Client: What surface does the binder cover?

Consultant: It lies across a sheet of beta strands, and a loop near the chain's start, on a pyridoxamine 5'-phosphate oxidase family protein from Actinophytocola sp. The structures and outcomes we discuss are a model's predictions, plausible but unconfirmed by measurement.

Client: Here is the target: MTETQPRRLGPEERAEALRLLGSVPYGRIVFTERALPAISPVSHIVDRGDVIVRVYAESAVLRAIGQIVAYEADHVDENATVDWSVVVIGVAEKEERAEEIARYDPLLTPALAPGTTHLIRIRPEVVTAQLSTTR

And here is the starting design, a 64-residue minibinder: SNYRENRELLIVALTNGDPEAKKSGLTLEDLADIVDEILDEDPNMSPEDQKKRFAELIEERKKQ

Structure prediction before any mutation:
Amino acid sequence: MTETQPRRLGPEERAEALRLLGSVPYGRIVFTERALPAISPVSHIVDRGDVIVRVYAESAVLRAIGQIVAYEADHVDENATVDWSVVVIGVAEKEERAEEIARYDPLLTPALAPGTTHLIRIRPEVVTAQLSTTR
Amino acid sequence: SNYRENRELLIVALTNGDPEAKKSGLTLEDLADIVDEILDEDPNMSPEDQKKRFAELIEERKKQ
């Protein structure tokens, strides 16, 4: 009996959280698969505040399209202590605009194998964070 | 942290799992707040009770 609701971030804190999220190349997407939560590691970038994720063909992560998802990344320092952790929550949408796909593709971690990949955009509606700047 | 992962899992599971959540007119922030209320009420609530409580709180907020 101790946890309170996470504090909402002010505009500067939200911007810093999203910048930190964009400073690492991968994280985890939380979605629902057949009514159960599923978690998958994926590569991402952050562009203009949105999270862009590459998903391989036949990946269960494609089931996240249209869902409310959570996306989380963190950084652990050399003492195995979490420096920061950022979670965004929003709807996962398939990126279908050819110009955006072409722009994002070289920015993301290269595909592991030949074949079709898809891009998912998550526009953060809720952002929460643990930032090391708090004393 | 474990708190954030548990909260995230619950938000995703309850919001996607309740057909009325999408029709409710409530924002995702509202739905996340409901999950936080459930966790504050009883952090050890069973998944079945969490689903029932979520539906009840959605209906309460719609009346506001």
């Amino acid at each position: 009996m101790t946890e309170t609701q996470p504090r909402r971030l002010g505009p500067e804190e939200r911007a810093e959280a999203l910048r930190l999220l964009g400073s690492v190349p991968y994280g985890r997407i939380v979605f629902t698969e057949r009514a159960l939560p599923a978690i998958s590691p994926v590569s991402h970038i952050v562009d203009r505040g949105d999270v862009i994720v590459r998903v391989y063909a036949e990946s269960a992560v494609l089931r996240a399209i249209g869902q409310i998802v959570a996306y989380e990344a963190d950084h652990v320092d050399e003492n195995a202590t979490v420096d920061w952790s950022v979670v965004v929550i929003g709807v996962a949408e398939k990126e279908e605009r050819a110009e955006e796909i072409a722009r994002y593709d070289p920015l993301l971690t290269p595909a592991l194998a030949p074949g079709t990949t898809h891009l998912i955009r998550i526009r953060p509606e809720v952002v929460t964070a643990q930032l090391s700047t708090t004393r | 942290s474990n708190y954030r992962e548990n909260r995230e899992l619950l938000i995703v599971a309850l919001t996607n799992g309740d057909p009325e959540a999408k029709k409710s007119g409530l924002t995702l922030e509202d739905l996340a707040d409901i999950v936080d209320e459930i966790l504050d009420e009883d952090p050890n609530m069973s998944p079945e009770d969490q689903k029932k409580r979520f539906a009840e709180l959605i209906e309460e907020r719609k009346k506001q």

Consultant: The binder's first helix crosses a mostly nonpolar patch that includes target Val30, Ile68, Ala70 and Ile89. Its third helix runs beside target Glu125, Val126 and Arg8. Each trial is compared with the working design, the best one up to that point.

Client: What does the first trial, V12S, do?

Consultant: It is far inferior by the score. Binder Val12, on the first helix, rests against target Val30, Phe31, Val69 and Ala70. With serine, the model cannot place the binder reliably. A small polar side chain probably leaves this greasy patch poorly covered.

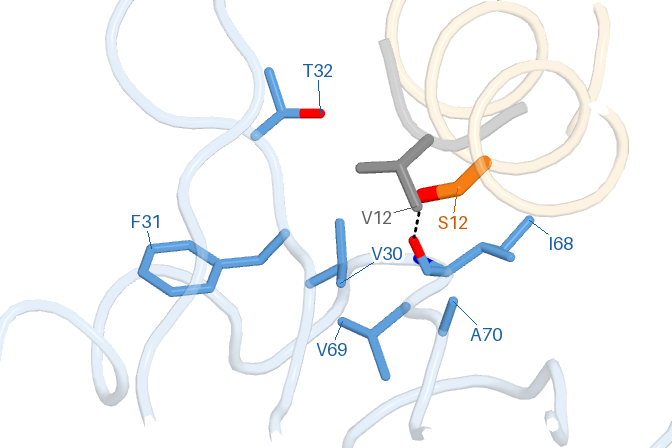
V12S beside target Val30, Phe31, Val69 and Ala70, with the old side chain gray, the new one orange and target residues blue. Throughout, dashed lines are the polar contacts of just the one model drawn; some don't hold up in repeat predictions, and the text doesn't count them.

Client: And D33Q, on the third helix?

Consultant: The score is essentially unchanged, so the starting design stays. Binder Asp33 forms a salt bridge with target Arg8, which neutral glutamine only grazes. That charge pair seems to contribute little, as is common where water competes for both partners.

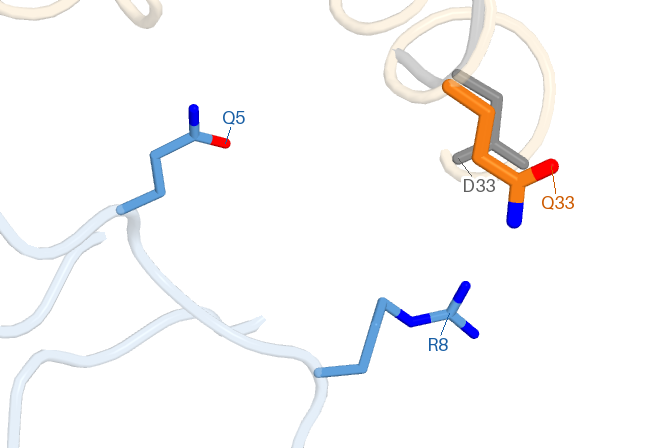
D33Q with target Gln5 and Arg8.

Client: How does I11L fare?

Consultant: By the score it is inferior. At binder position 11, both isomers touch target Ile89, but with leucine, binder Val12 loses target Val30, and binder Leu9 trades target Pro37 for Val30. The different branching may unsettle how the first helix sits.

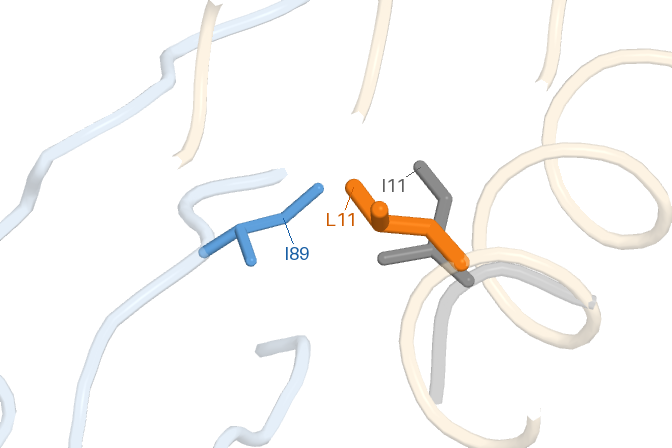
I11L next to target Ile89.

Client: What about R7K/E29Y?

Consultant: The pair is inferior by the score. Binder position 7 goes from brushing target Thr128 to brushing the target's early loop. On the third helix, Tyr29 gives up glutamate's salt bridge to target Arg8, but adds packing on Glu125 and Val126 and hydrogen bonds, including one to Arg14. Meanwhile binder Leu9 and Val12 lose contacts. New bonds evidently guarantee nothing, though neither substitution can be blamed individually.

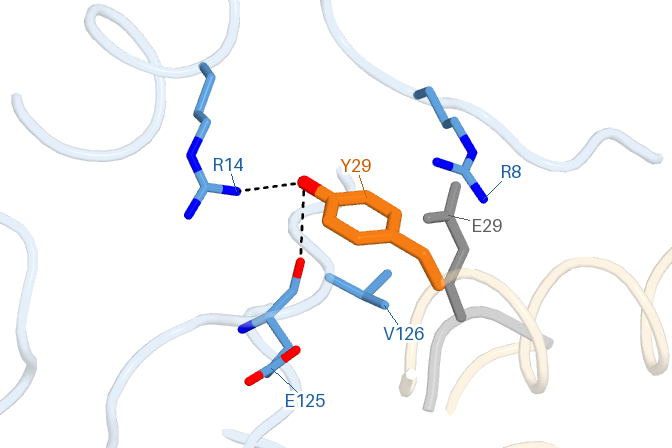
E29Y among target Arg8, Arg14, Glu125 and Val126.

Client: And E29Q on its own?

Consultant: That one is superior by the score and becomes the working design. Binder Gln29 loses the salt bridge but still lies against target Arg8, and now also reaches Val126. A neutral amide may be easier than a carboxylate to settle beside that nonpolar side chain.

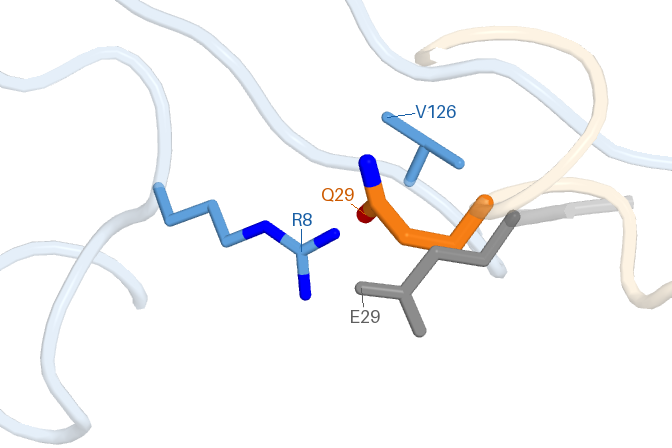
E29Q with target Arg8 and Val126.

Client: What happens with Q29V?

Consultant: The result is inferior by the score, so glutamine stays. Binder Val29 keeps target Arg8 but loses Val126, and several first-helix contacts rearrange. Valine may be too short to span both target residues, and its branching is also less suited to a helix.

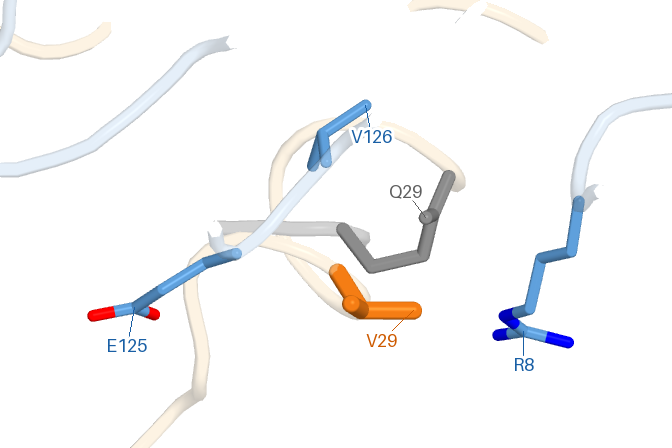
Q29V near target Arg8, Glu125 and Val126.

Client: How about A13Y/N16D, both on the first helix?

Consultant: Together they are far inferior by the score. Binder Ala13 lies just within reach of target Thr32, while binder Asn16 hydrogen-bonds to target Gln67 and the backbone of Ile68. The variant has no dependable modelled position. Tyrosine could crowd the site, and aspartate lacks asparagine's hydrogen-bond donor, but this trial cannot separate those explanations.

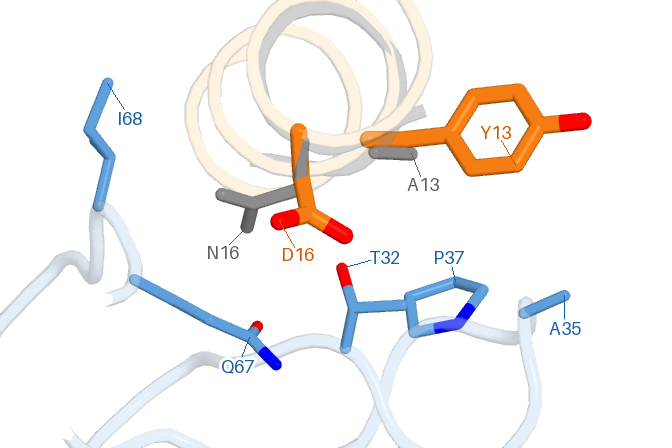
A13Y/N16D with target Thr32, Ala35, Pro37, Gln67 and Ile68.

Client: What does L28F give?

Consultant: A design that is inferior by the score, and by a wide margin. Binder Leu28, on the third helix, nestles among target Ile68, Ile89, Gly90 and Glu125. Phenylalanine keeps most of these but exchanges Ile89 for Val91. The rigid ring probably fits less well between the two isoleucines.

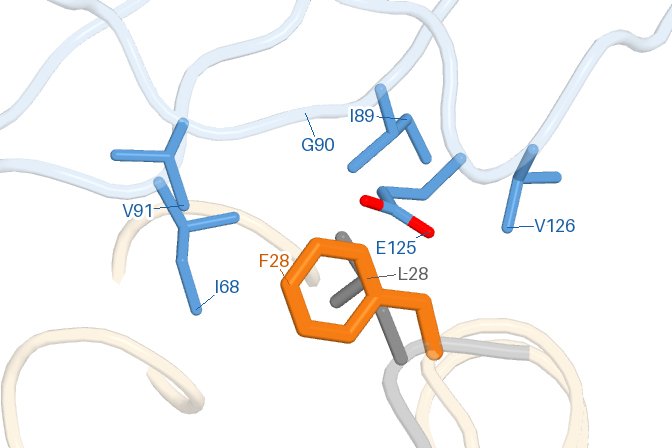
L28F amid target Ile68, Ile89, Gly90, Val91, Glu125 and Val126.

Client: And R4M/T15V?

Consultant: This pair is superior by the score, and both substitutions enter the working design. On the first helix, Arg4 hardly meets the target, whereas Met4 lies on target Val30, Ala70, Glu72 and Val87. Binder Val15 presses against target Ile68, which threonine only skimmed. The binder also shifts, and its Glu8 moves away from target Glu72 to hydrogen-bond with Thr128. Covering more nonpolar surface plausibly helps, but the credit cannot be divided.

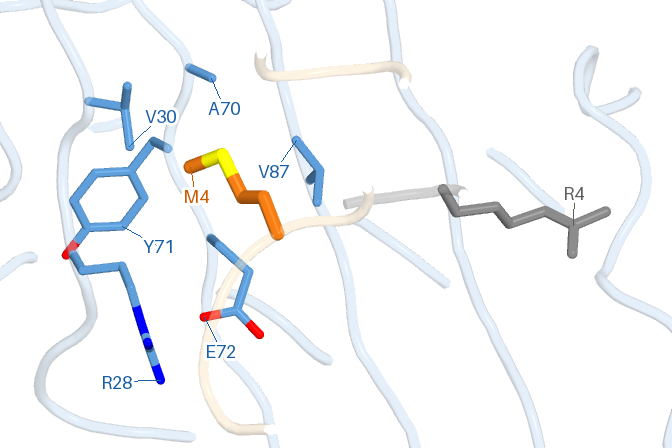
R4M with target Val30, Ala70, Glu72 and Val87, the old binder laid onto the new pose.

Client: Where does R7W land?

Consultant: Far below the working design, making it greatly inferior by the score. Binder Arg7 lies against the target's own Arg7, despite their like charges. With tryptophan, no trustworthy arrangement emerges. The bulky ring may not fit where a flexible chain does, but there are no contacts to confirm that.

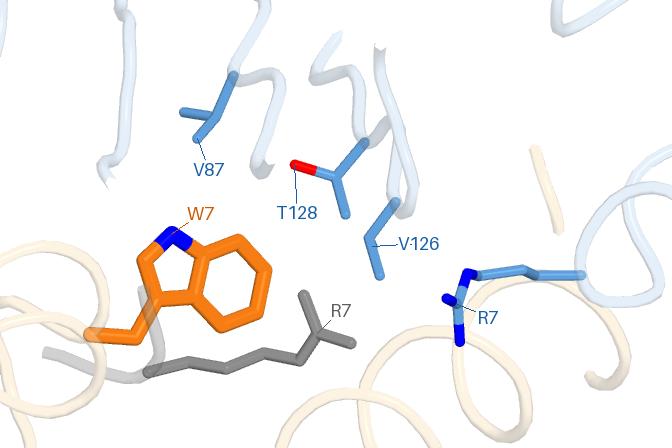
R7W near target Arg7, Val87, Val126 and Thr128.

Client: What about N16G?

Consultant: By the score, it is far inferior. Binder Asn16 hydrogen-bonds to target Thr32, Gln67 and the Ile68 backbone, while glycine keeps no lasting contact. A salt bridge between binder Asp36 and target Arg7 also disappears. The amide seems to secure this end of the helix, and glycine may loosen the helix too.

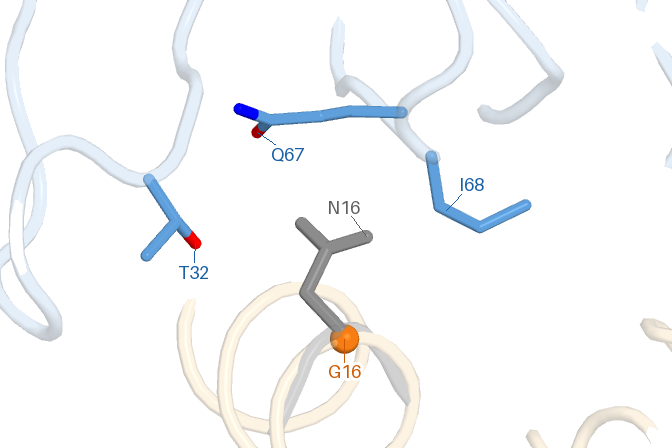
N16G facing target Thr32, Gln67 and Ile68.

Client: And M4V?

Consultant: It comes out about level by the score, and methionine is kept. Binder Val4 holds none of methionine's contacts steadily, but binder Leu9 picks up target Ile39, and binder Val12 picks up target Val30. These may compensate. Either way, methionine's packing looks dispensable in this design.

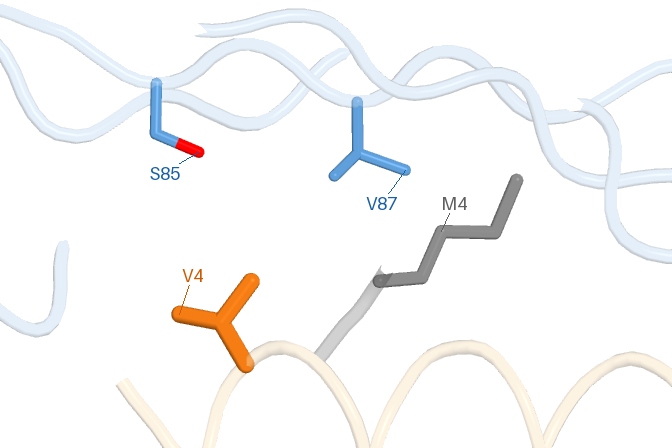
M4V with target Ser85 and Val87, the old binder laid onto the new pose.

Client: What does E8S do?

Consultant: It proves superior by the score and is carried forward. Binder Glu8, on the first helix, touches target Val87 and Ile89 and hydrogen-bonds to Thr128. Serine instead hydrogen-bonds to target Glu72. The binder shifts, moving its Met4 toward target Ser85 and Thr128. Removing a long, charged side chain from partly nonpolar surface may let the helix settle more comfortably.

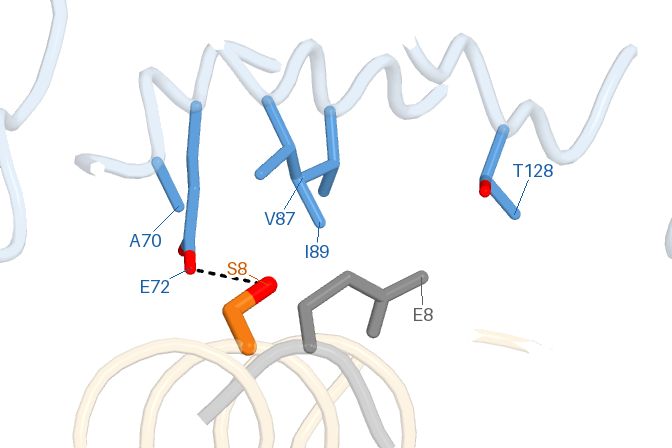
E8S among target Ala70, Glu72, Val87, Ile89 and Thr128.

Client: How does N16M/Q29V compare?

Consultant: It is inferior by the score. Binder Met16 touches target Thr32, Gln67 and Ile68 but makes none of asparagine's hydrogen bonds, and binder Val15 loses Ile68. Binder Val29 lets go of target Arg8 and scarcely reaches Val126. Q29V was already unfavorable alone, so methionine's share is uncertain.

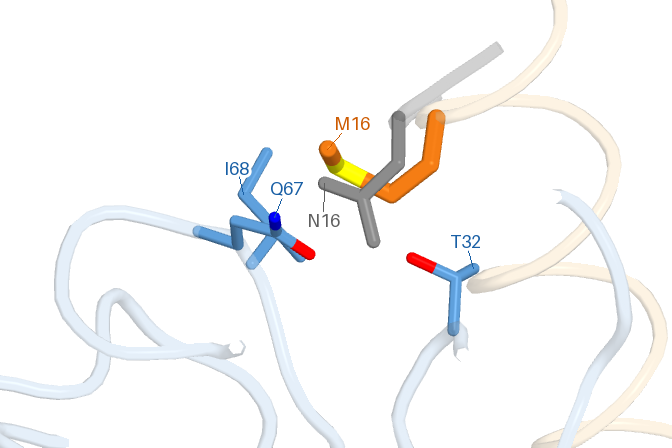
N16M against target Thr32, Gln67 and Ile68.

Client: And the charge reversal E5R?

Consultant: The score hardly moves, so glutamate remains. Binder Glu5, on the first helix, sits near the like charge of target Glu72. Arginine makes a salt bridge there and touches target Ile39, but it also approaches the positive target Arg28, and binder Ser8 loses its hydrogen bond. With both charges nearby, gains and losses may cancel.

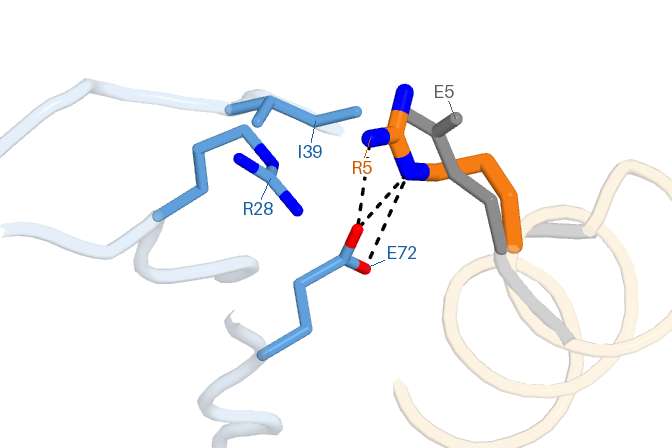
E5R with target Arg28, Ile39 and Glu72.

Client: What comes of S8N/D40E?

Consultant: The score marks it as inferior. Binder Asn8 rests on target Val87 without serine's bond to Glu72. On the third helix, Glu40 fails to keep aspartate's salt bridge to target Arg7. Binder Arg7 also loses a hydrogen bond to target Thr128. Both substitutions lengthen a side chain and give up a polar contact, so either could be responsible.

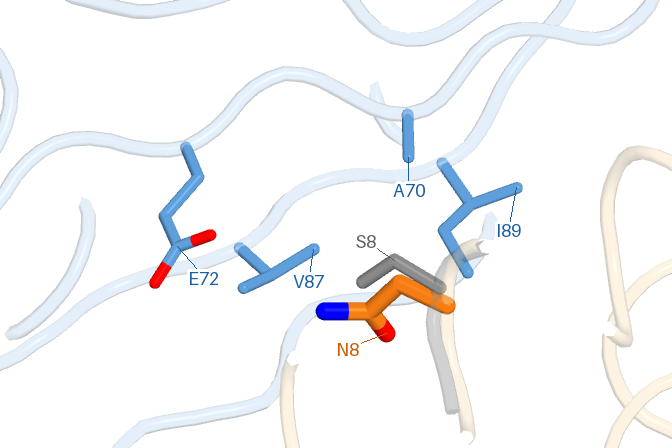
S8N beside target Ala70, Glu72, Val87 and Ile89.

Client: And N16I/Q29L?

Consultant: That combination is far inferior by the score. The model finds no convincing placement once binder Asn16, with its bonds to target Gln67 and Ile68, and binder Gln29, against target Arg8 and Val126, both turn nonpolar. Isoleucine cannot make those hydrogen bonds, which fits the other results at position 16, but leucine may contribute as well.

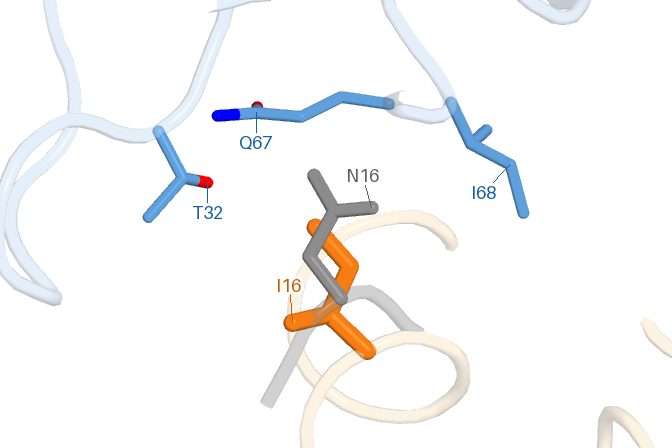
N16I with target Thr32, Gln67 and Ile68.

Client: What about A13V?

Consultant: It is superior by the score and joins the working design. Binder Ala13 only brushes target Thr32, whereas valine reaches the ring of target Pro37. That modest nonpolar addition apparently outweighs binder Leu9 losing target Val30 and Ile39, and binder Ser8 losing its bond to target Glu72.

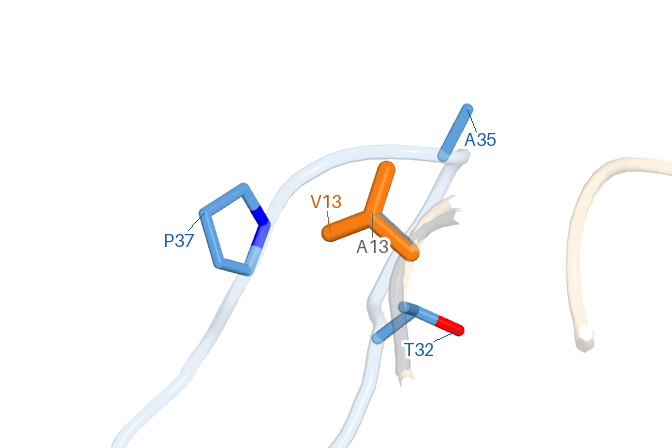
A13V near target Thr32, Ala35 and Pro37.

Client: Which design is best overall?

Consultant: The one carrying R4M/E8S/A13V/T15V/E29Q. It is far superior to the start by the score, and its interface is predicted with confidence.

Its sequence is: SNYMENRSLLIVVLVNGDPEAKKSGLTLQDLADIVDEILDEDPNMSPEDQKKRFAELIEERKKQ

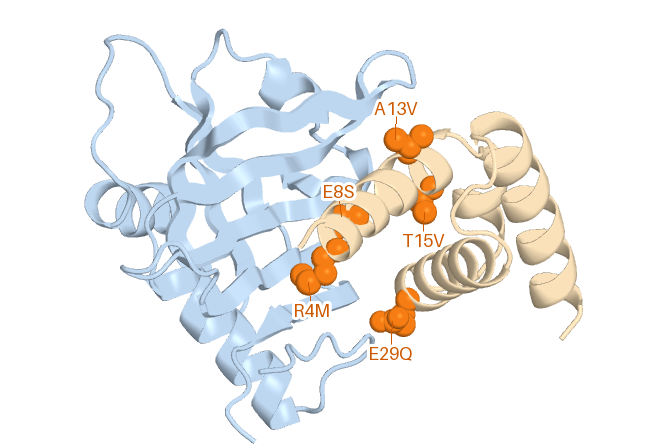
The whole final complex, with the target pale blue, the binder pale orange and side chains that differ from the start as orange spheres.

Client: So what does this target want from a binder?

Consultant: The predictions favor a closely fitted nonpolar core. That means binder Val12 over target Val30, Phe31, Val69 and Ala70, binder Ile11 on target Ile89, and binder Leu28 between target Ile68 and Ile89. Binder Val13 extends the patch to target Pro37. Binder Val15 covers target Ile68, though its benefit appears only alongside Met4, whose own contacts seem replaceable.

They also favor particular polar side chains on the binder: Asn16 to hydrogen-bond with target Gln67 and the Ile68 backbone, a small serine at position 8, and neutral Gln29 spanning target Arg8 and Val126. Changing the charge at binder position 5 or 33 makes little difference.

On the same predictions, avoid serine at binder position 12, large rings at 7 and 28, leucine at 11, valine at 29, and giving up the asparagine at 16.